Side-chain swaps in an antibody against peptidase inhibitor I78

The target was peptidase inhibitor I78, with this sequence: MKRYSPFLALPLLAACATTAPEGEAMPPARDMGGPCDASGVQDHLGHRASAESGATLMRLTGATTLRWVPPRTAVTMDFRPDRLTVTYDDNYVIEQISCG

The starting antibody Fv, with its heavy (H:) and light (L:) chains each numbered sequentially, was: VH: QVQLVESGGGVVRPGRSLRLSCAASGFTISDYNNNWVRQAPGKGLEWVAYISSSLGSKYYRDSVKGRFTISRDDSKNTLYLQMNSLRTEDTAVYYCARNTPIYRNDDIRVYVMDVWGLGTTVTVSS VL: DIVMTQSPLSLSVTPGEPASISCRSSQSLYDSFFGNLLDWYLQKPGHSPQLLIYLASNRASGVPDRFSGSGSGTEYTLKISRVEAEDVGVYYCMQDTFDPYTFGQGTKLEIK

A model of the two together, with the target as the first chain:
């Protein structure tokens, strides 16, 4: 099962510090310049969107900026390796968490 | 113009089932989250369930989980509430309500239930 | 679940006089990103609820300016500066900050 995420949170600054690959699916070491890694927070889907949940997700992913995306809203197609993008629904429930 | 109309209420004995319908007009039901809210006789309002626009995810208050199922049929522009194993405490007027966006500022939206149906009455009694 | 407590539960007002309804939540409803997610509804006799105030203090479209909302955190107030006969009904506060959405028990407004 493959997680489809444009990008990953960093540190977790230290994780971006290029430690050896974690687990066996770790891609080849490559410095993409970003700290955001959202692979470890997908269990937060279905949680409430809030300033507190946003701060928690940034800490866990290592992102330094956060973009909240309301439902049915177009976003820029730029990629930012330090940005966490979180979408929510009309009842403020988180539906998607990704880096970029 | 924008309108929601509920139907399917009735009088049933405990343990039976009913299916409520909420027909939408003036907007596409799948473009918004939609809720069921109920009001027991002489009591206040109580949120029951919603179905999300994008993913079709379904959320319920604890007291109805496993007994009620919210759904929608996009070809009929209609929201449903299938109510199984009905109990006397489920007796209420049931409203459907749409979440409508309000812009707090350019980057932040909030949502309010500002479009409500007229309600349909469900009575569960022995 | 967040408990929303309204007072008074019943209010009888002479036309033209002001009215004030309070709503207290068991936890703060303030979110620094979304604001105070507290709404007020009026249910007129024989009708479904209609939105009056959202985000504690903003009037919904078509709501007369004699209605105003205030408050933050755990305490909120709805005021009607001059009650009119059409204002009769039951007023509910509702919080959106926590799942599940919860309503106050309602305040019935009547004309003397």
């Amino acid at each position: 099962m493959k997680r489809y995420s444009p990008f990953l949170a960093l540190p977790l600054l230290a994780a971006c510090a290029t430690t050896a690959p974690e687990g066996e699916a770790m891609p080849p070491a490559r410095d993409m310049g970003g700290p955001c890694d959202a692979s470890g927070v997908q269990d937060h889907l279905g949680h409430r969107a809030s300033a507190e949940s946003g701060a928690t997700l940034m800490r866990l992913t290592g992102a330094t900026t956060l973009r909240w995306v309301p439902p049915r809203t177009a976003v820029t197609m730029d990629f930012r390796p330090d940005r966490l993008t979180v979408t929510y629904d009309d009842n403020y429930v988180i539906e998607q968490i990704s880096c970029g | 113009q924008v309108q929601l109309v509920e139907s399917g209420g009735g009088v049933v004995r405990p343990g039976r089932s009913l299916r409520l319908s909420c027909a939408a007009s003036g907007f596409t039901i799948s473009d918004y989250n939609n809720n069921w809210v109920r009001q027991a006789p002489g009591k206040g309002l109580e949120w029951v369930a919603y179905i999300s626009s994008s993913l079709g995810s379904k959320y319920y208050r604890d007291s109805v989980k496993g007994r009620f199922t919210i759904s929608r049929d996009d070809s009929k522009n209609t929201l449903y509430l299938q109510m199984n194993s009905l109990r006397t405490e489920d007796t209420a007027v049931y409203y459907c309500a749409r979440n409508t966006p309000i812009y707090r500022n350019d980057d932040i939206r909030v949502y309010v239930m500002d479009v409500w149906g007229l309600g349909t009455t469900v009575t569960v009694s022995s | 679940d967040i408990v929303m407590t309204q007072s008074p539960l019943s209010l009888s007002v002479t036309p033209g006089e002001p009215a004030s309804i309070s709503c207290r939540s068991s936890q703060s409803l303030y979110d620094s990103f979304f604001g105070n997610l507290l709404d007020w509804y009026l249910q007129k006799p024989g009708h479904s609820p209609q939105l009056l105030i959202y985000l504690a203090s903003n009037r919904a479209s078509g709501v007369p300016d004699r209605f105003s909302g205030s408050g933050s955190g755990t305490e909120y107030t709805l005021k009607i500066s001059r009650v009119e006969a059409e204002d009769v009904g039951v007023y509910y506060c509702m919080q959106d900050t926590f799942d599940p959405y919860t309503f106050g028990q309602g305040t019935k407004l009547e004309i003397k």

Every structure and binding outcome here was predicted by computer, and none was measured in an experiment.

The first mutant, H:S52G, would probably bind less well than the starting design. H:Ser52, in CDR-H2, had rested against the target's Asp89 and hydrogen-bonded to its Glu95. Glycine has no side chain to do either job, and it also loosens the backbone. Either effect may have mattered, but the mutant could not be placed reliably on the target. The serine stayed.

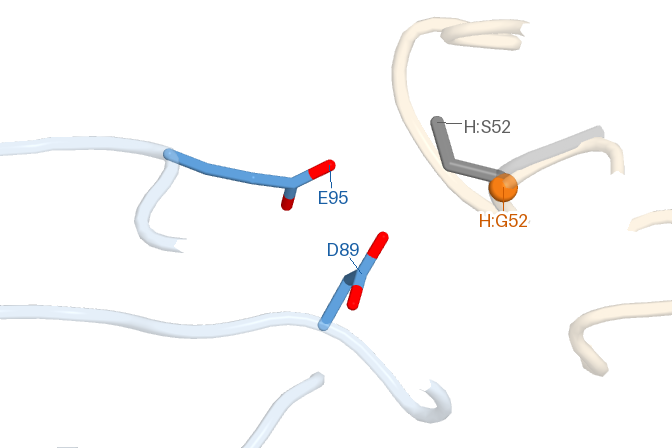
H:S52G beside target Asp89 and Glu95, with the old side chain in gray, the new residue in orange and the target's residues in blue. These views use one predicted model apiece and draw its polar contacts as dashes; only those that persist from model to model count as bonds in the text.

For L:T97Y, the prediction was stronger binding than at the start. L:Thr97, in CDR-L3, had held the target's Arg48 through a backbone hydrogen bond. Tyrosine kept that bond and also packed against Arg48 and Ser50, so the gain plausibly came from the extra surface its ring covered. This became the best design so far.

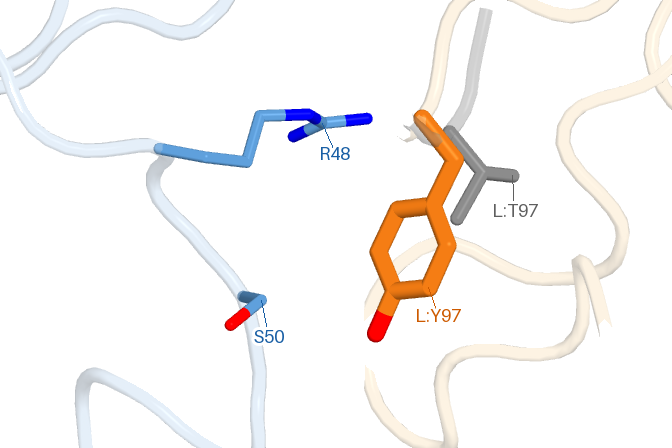
L:T97Y with target Arg48 and Ser50.

With H:I102L added, the antibody formed a stronger predicted interaction than the best design so far. Neither isoleucine nor leucine at this CDR-H3 position touched the target consistently. The binding pose shifted, and H:Arg109 and L:Leu37 lost their packing against target Pro70 and Tyr92, respectively. The contacts did not explain the gain. The swap was carried forward.

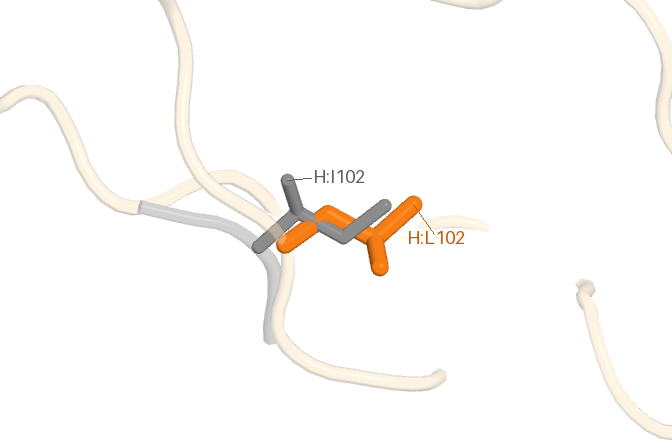
H:I102L, with no target residue near enough to be drawn.

The L:Y101D mutant was predicted to engage the target less strongly than the best design so far. L:Tyr101, in CDR-L3, had leaned on the target's Asn91 and hydrogen-bonded to both its backbone and its side chain. Aspartate formed a salt bridge with target Arg3 instead, while H:Arg109 regained its contact with Pro70. These apparently did not make up for the close fit around Asn91, and the tyrosine was retained.

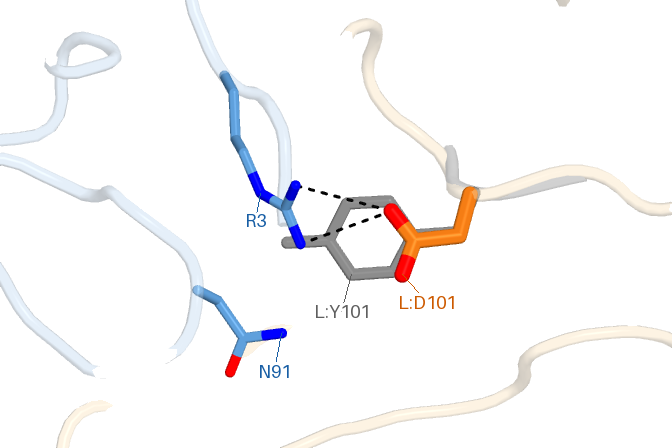
L:Y101D with target Arg3 and Asn91.

Making the L:D99L swap was expected to improve binding. L:Asp99, in CDR-L3, had paired with the target's Arg48 in the starting design, but by now it had no lasting partner. Leucine settled against target Gly46 and Val93 and made a backbone-to-backbone hydrogen bond with Gly46. A nonpolar side chain likely suited this patch better than an unpaired charge.

The pose moved as well. H:Tyr50 picked up packing against target Val93, H:Leu55 reached Gln96, and H:Ser54 gained a hydrogen bond to Glu95. Meanwhile H:Asp31 let go of target Arg72, and H:Asn33 of Asp89. The leucine joined the best design so far.

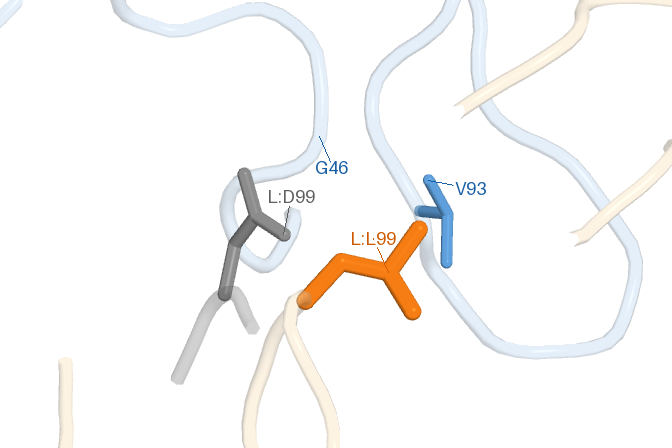
L:D99L with target Gly46 and Val93.

For H:Y59Q, the computed result was weaker binding than the best design so far. H:Tyr59, in CDR-H2, had spread across the target's Leu45, Gly46 and Val93 and hydrogen-bonded to the backbone of Ile94. Glutamine kept only the Gly46 contact, which suggested that this largely nonpolar surface needed the breadth of a ring. L:Asp31 and L:Phe34 also lost their contacts with target Arg48. The swap was dropped.

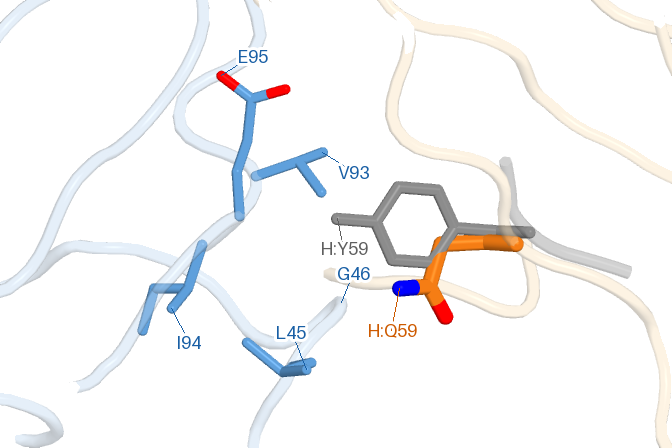
H:Y59Q with target Leu45, Gly46, Val93, Ile94 and Glu95.

Carrying H:Y111L, the antibody had a weaker modelled hold on the target than the best design so far. H:Tyr111, in CDR-H3, had lain against the target's Asp90 and made a backbone hydrogen bond to Asn91. Leucine preserved the bond but packed against Asn91 instead, and L:Tyr101 lost its own hydrogen bond to that residue. A like-charge approach between H:Arg109 and target Arg72 disappeared too, but seemingly that relief was too small to offset the losses. Tyrosine stayed.

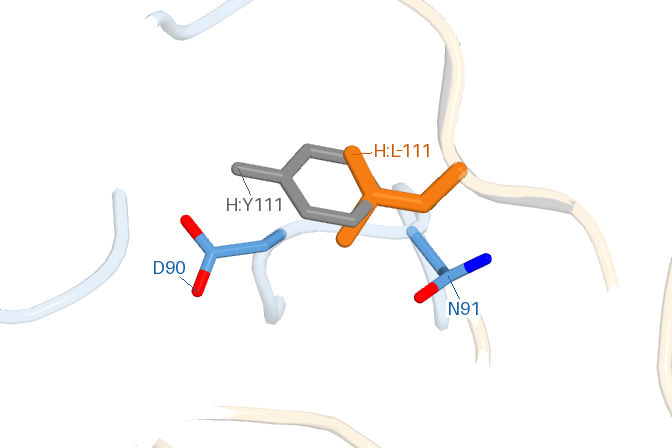
H:Y111L with target Asp90 and Asn91.

The H:S52Y mutant bound far less strongly in the prediction than the best design so far, and was set aside. The serine had still been touching the target's Asp89 and bonding to Glu95. No dependable structure emerged for the tyrosine, so crowding by its ring was only a possible explanation. Since glycine had also fared worse, the position seemed to call for a small side chain able to hydrogen-bond.

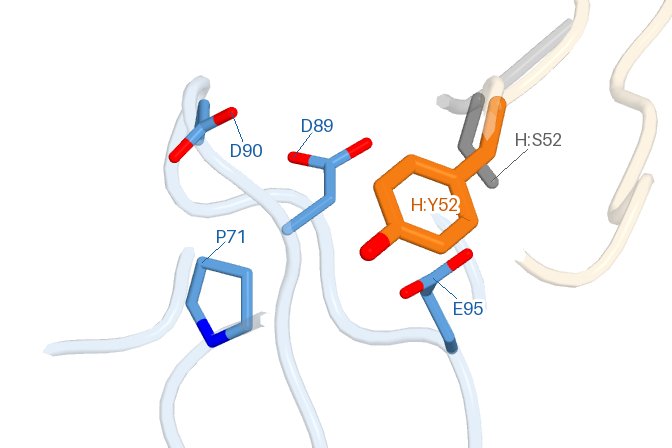
H:S52Y with target Pro71, Asp89, Asp90 and Glu95.

If H:L55G were made, binding would probably be severely compromised. H:Leu55, in CDR-H2, had nestled against the target's Glu95 and Gln96, whose side chains offer carbon surface below their polar tips. Glycine would remove that packing and make the loop more flexible, although the mutant's placement was too uncertain to show what happened. The leucine was kept.

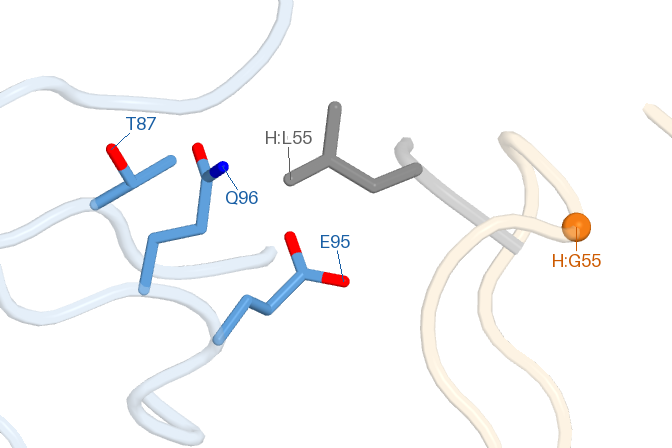
H:L55G with target Thr87, Glu95 and Gln96.

For the neighboring swap H:G56R, predicted binding fell far below that of the best design so far. H:Gly56 had only grazed the target's Glu95. Arginine made a salt bridge to it, and H:Tyr59 and H:Tyr111 gained contacts with target Gly46 and Asn91. However, H:Ser54 lost its hydrogen bond to Glu95, and H:Leu55 came away from both Glu95 and Gln96. The long side chain appeared to win its charge pair at the expense of the loop's fit, and glycine remained.

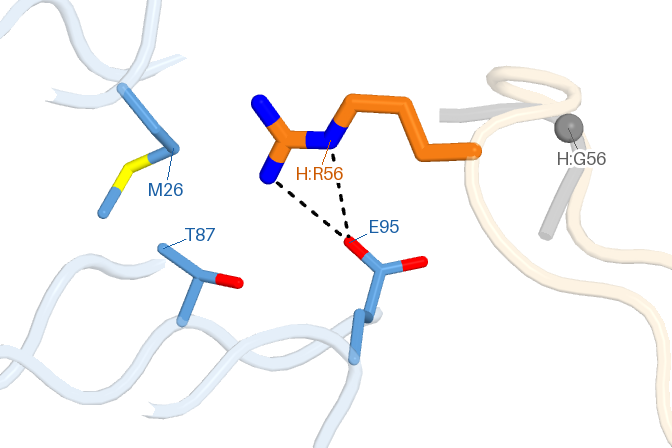
H:G56R with target Met26, Thr87 and Glu95.

With L:L37W, the computed interaction was weaker than that of the best design so far. Both leucine and tryptophan at this CDR-L1 position sat against the target's Arg48, but in the mutant that arginine lost its salt bridge with L:Asp31 and its packing with L:Phe34. New contacts formed elsewhere, from H:Asn33 and H:Tyr50 to target Asn91 and from L:Phe33 to target Tyr4. The bulky ring may have disturbed the fit around Arg48, and it was not adopted.

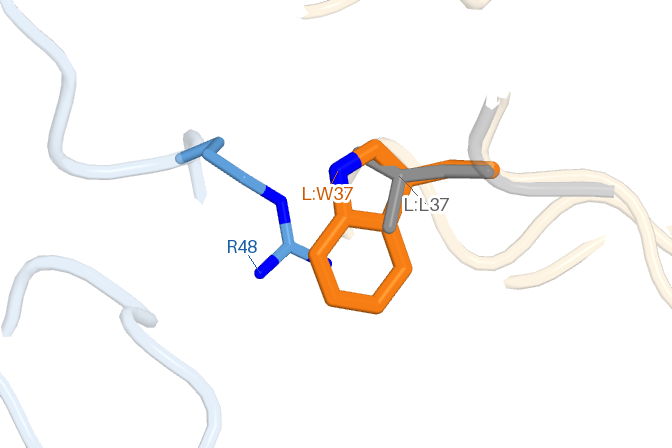
L:L37W with target Arg48.

The L:L99N mutant was predicted to engage the target much more weakly than the best design so far. Leucine had covered the target's Gly46 and Val93 while bonding to the Gly46 backbone, whereas asparagine gave no trustworthy binding geometry. Asparagine and the earlier aspartate are both close to leucine in size, so their poorer showing pointed to nonpolar character as the useful property here. Leucine held its place.

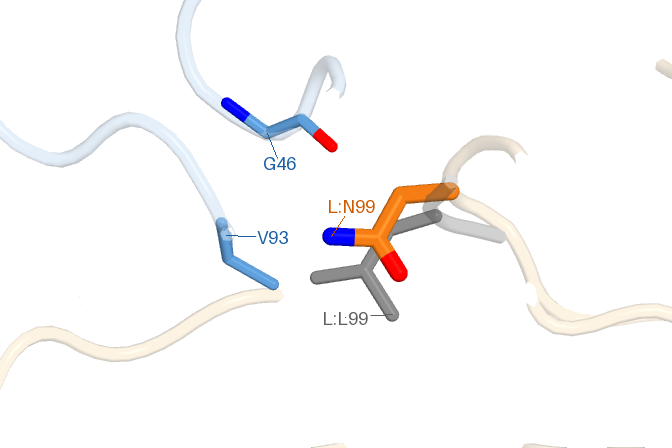
L:L99N with target Gly46 and Val93.

Making the adjacent swap L:F98N was expected to strengthen binding over the best design so far. L:Phe98 had pressed against the target's His47 and Arg48. Asparagine still touched His47 and added a hydrogen bond to the backbone of Arg48, so a small amide perhaps matched this stretch of main chain better than a ring. L:Asp31 and L:Phe34 lost their Arg48 contacts here too, which suggested that those contacts were dispensable. The swap was carried forward.

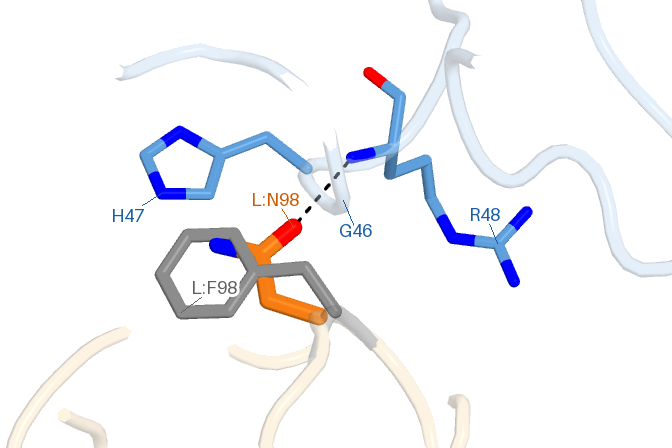
L:F98N with target Gly46, His47 and Arg48.

For L:Y97W, the prediction was weaker binding than the best design so far, which now included L:Asn98. L:Tyr97 had both packed against the target's Arg48 and made a backbone hydrogen bond to it. Tryptophan kept the packing but lost the bond, possibly because its larger ring nudged the backbone out of position. Tyrosine was retained.

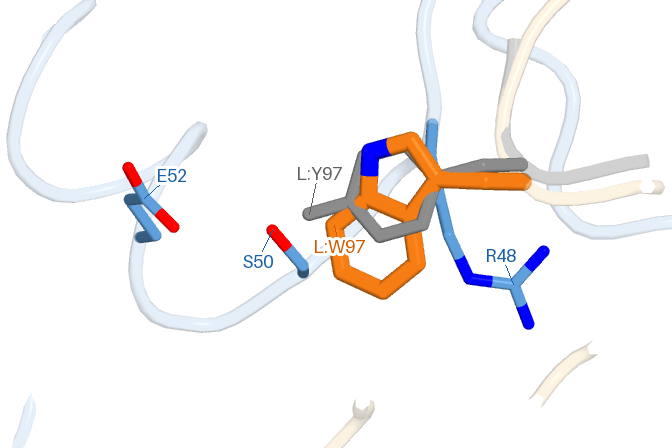
L:Y97W with target Arg48, Ser50 and Glu52.

Carrying H:Y50I, the antibody formed a far weaker predicted interaction than the best design so far. H:Tyr50, in CDR-H2, had served a mixed patch of the target, hydrogen-bonding to Asp89 and resting on Val93. Isoleucine is shorter and has no hydroxyl, so it presumably could not do both, though the modelled complex was too uncertain to confirm this. The swap was discarded.

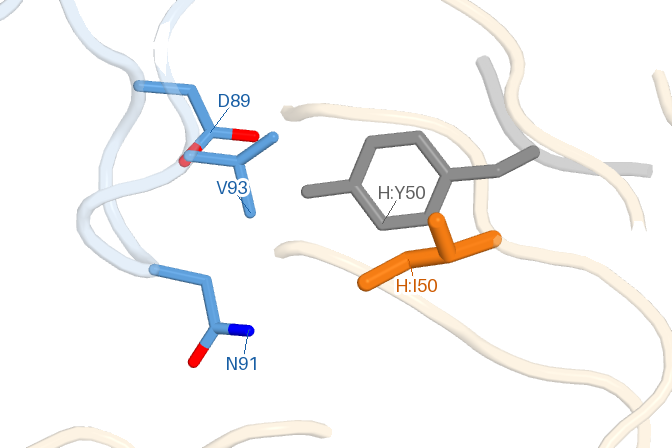
H:Y50I with target Asp89, Asn91 and Val93.

The H:R109Q mutant was computed to engage the target about as strongly as the best design so far. H:Arg109, in CDR-H3, by now lay against the target's Arg3, bringing two positive charges together. Glutamine merely brushed target Lys2, while H:Ile108 gained packing against Tyr4. Relief from repulsion and the changes in packing may have roughly cancelled, and the arginine was left in place.

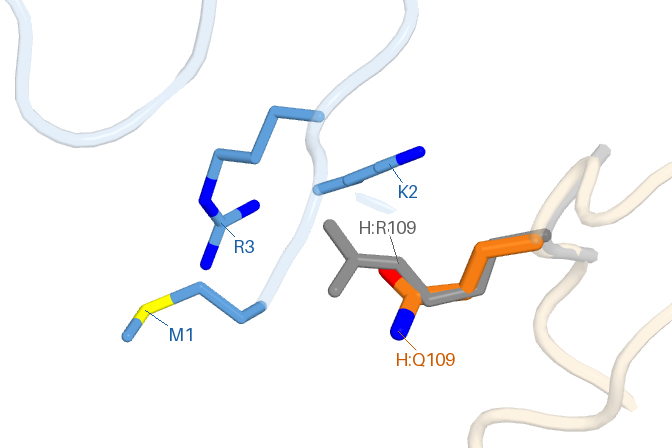
H:R109Q with target Met1, Lys2 and Arg3.

If L:F34M were made, binding would probably be little changed. Phenylalanine and methionine at this CDR-L1 position both packed against the target's Tyr92, so either hydrophobic side chain seemed adequate. Elsewhere, L:Asp31 recovered its salt bridge with target Arg48 and packed against it, while L:Tyr101 lost its hydrogen bond to Asn91. The best design so far kept its phenylalanine.

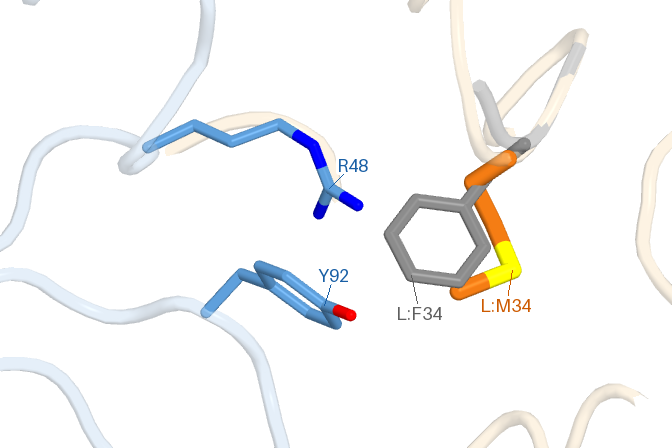
L:F34M with target Arg48 and Tyr92.

For L:Y97D, modelled binding was weaker than that of the best design so far, and the swap was not kept. Aspartate preserved the backbone hydrogen bond to the target's Arg48 but traded the tyrosine's packing for a salt bridge. Of the residues tried here, threonine and aspartate had the backbone bond without the packing, and tryptophan the packing without the bond. Tyrosine probably did best because it supplied both.

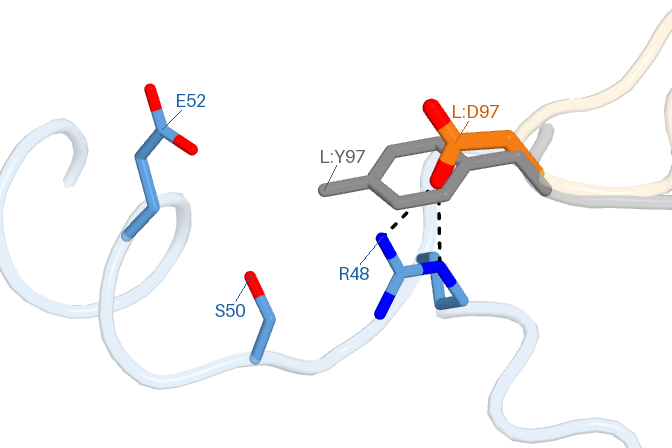
L:Y97D with target Arg48, Ser50 and Glu52.

The best design overall was L:T97Y + H:I102L + L:D99L + L:F98N. It was predicted to bind far better than the starting antibody, and its interface was modelled with confidence. Its sequence was: VH: QVQLVESGGGVVRPGRSLRLSCAASGFTISDYNNNWVRQAPGKGLEWVAYISSSLGSKYYRDSVKGRFTISRDDSKNTLYLQMNSLRTEDTAVYYCARNTPLYRNDDIRVYVMDVWGLGTTVTVSS VL: DIVMTQSPLSLSVTPGEPASISCRSSQSLYDSFFGNLLDWYLQKPGHSPQLLIYLASNRASGVPDRFSGSGSGTEYTLKISRVEAEDVGVYYCMQDYNLPYTFGQGTKLEIK

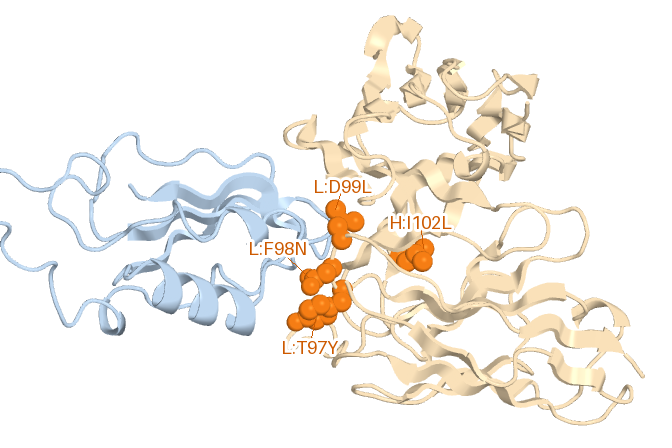
The whole final complex, with the target in pale blue, the antibody in pale orange and the side chains that differ from the start as orange spheres.

Taken together, the predictions favored a binder that held two stretches of this target, Leu45 to Arg48 and Asp89 to Gln96. Along the first, CDR-L3 did best by combining packing with hydrogen bonds involving the backbone. That meant a tyrosine ring at L:97 against Arg48, a small amide at L:98 for the Arg48 main chain, and a nonpolar leucine at L:99 over Gly46 and Val93. The broad ring of H:Tyr59 spanned both stretches.

Along the second, the predictions favored tyrosines at H:50, H:111 and L:101, facing the target's Asp89, Asp90 and Asn91, respectively. Around target Glu95 they preferred a close-fitting CDR-H2, with a small hydrogen-bonding serine at H:52, a leucine for packing at H:55 and glycine over arginine at H:56. Leucine was also preferred to isoleucine at H:102, for no reason visible in the contacts, while H:109 and L:34 each tolerated the alternative tried.

The predictions argued against adding bulk at H:52, H:56 or L:37, going beyond tyrosine's size at L:97, stripping the side chain from H:52 or H:55, or putting a polar residue at L:99. They also argued against giving up an existing fit for a charge pair: the swaps that placed a new salt bridge on target Arg3, Glu95 or Arg48 each cost packing, and each weakened predicted binding.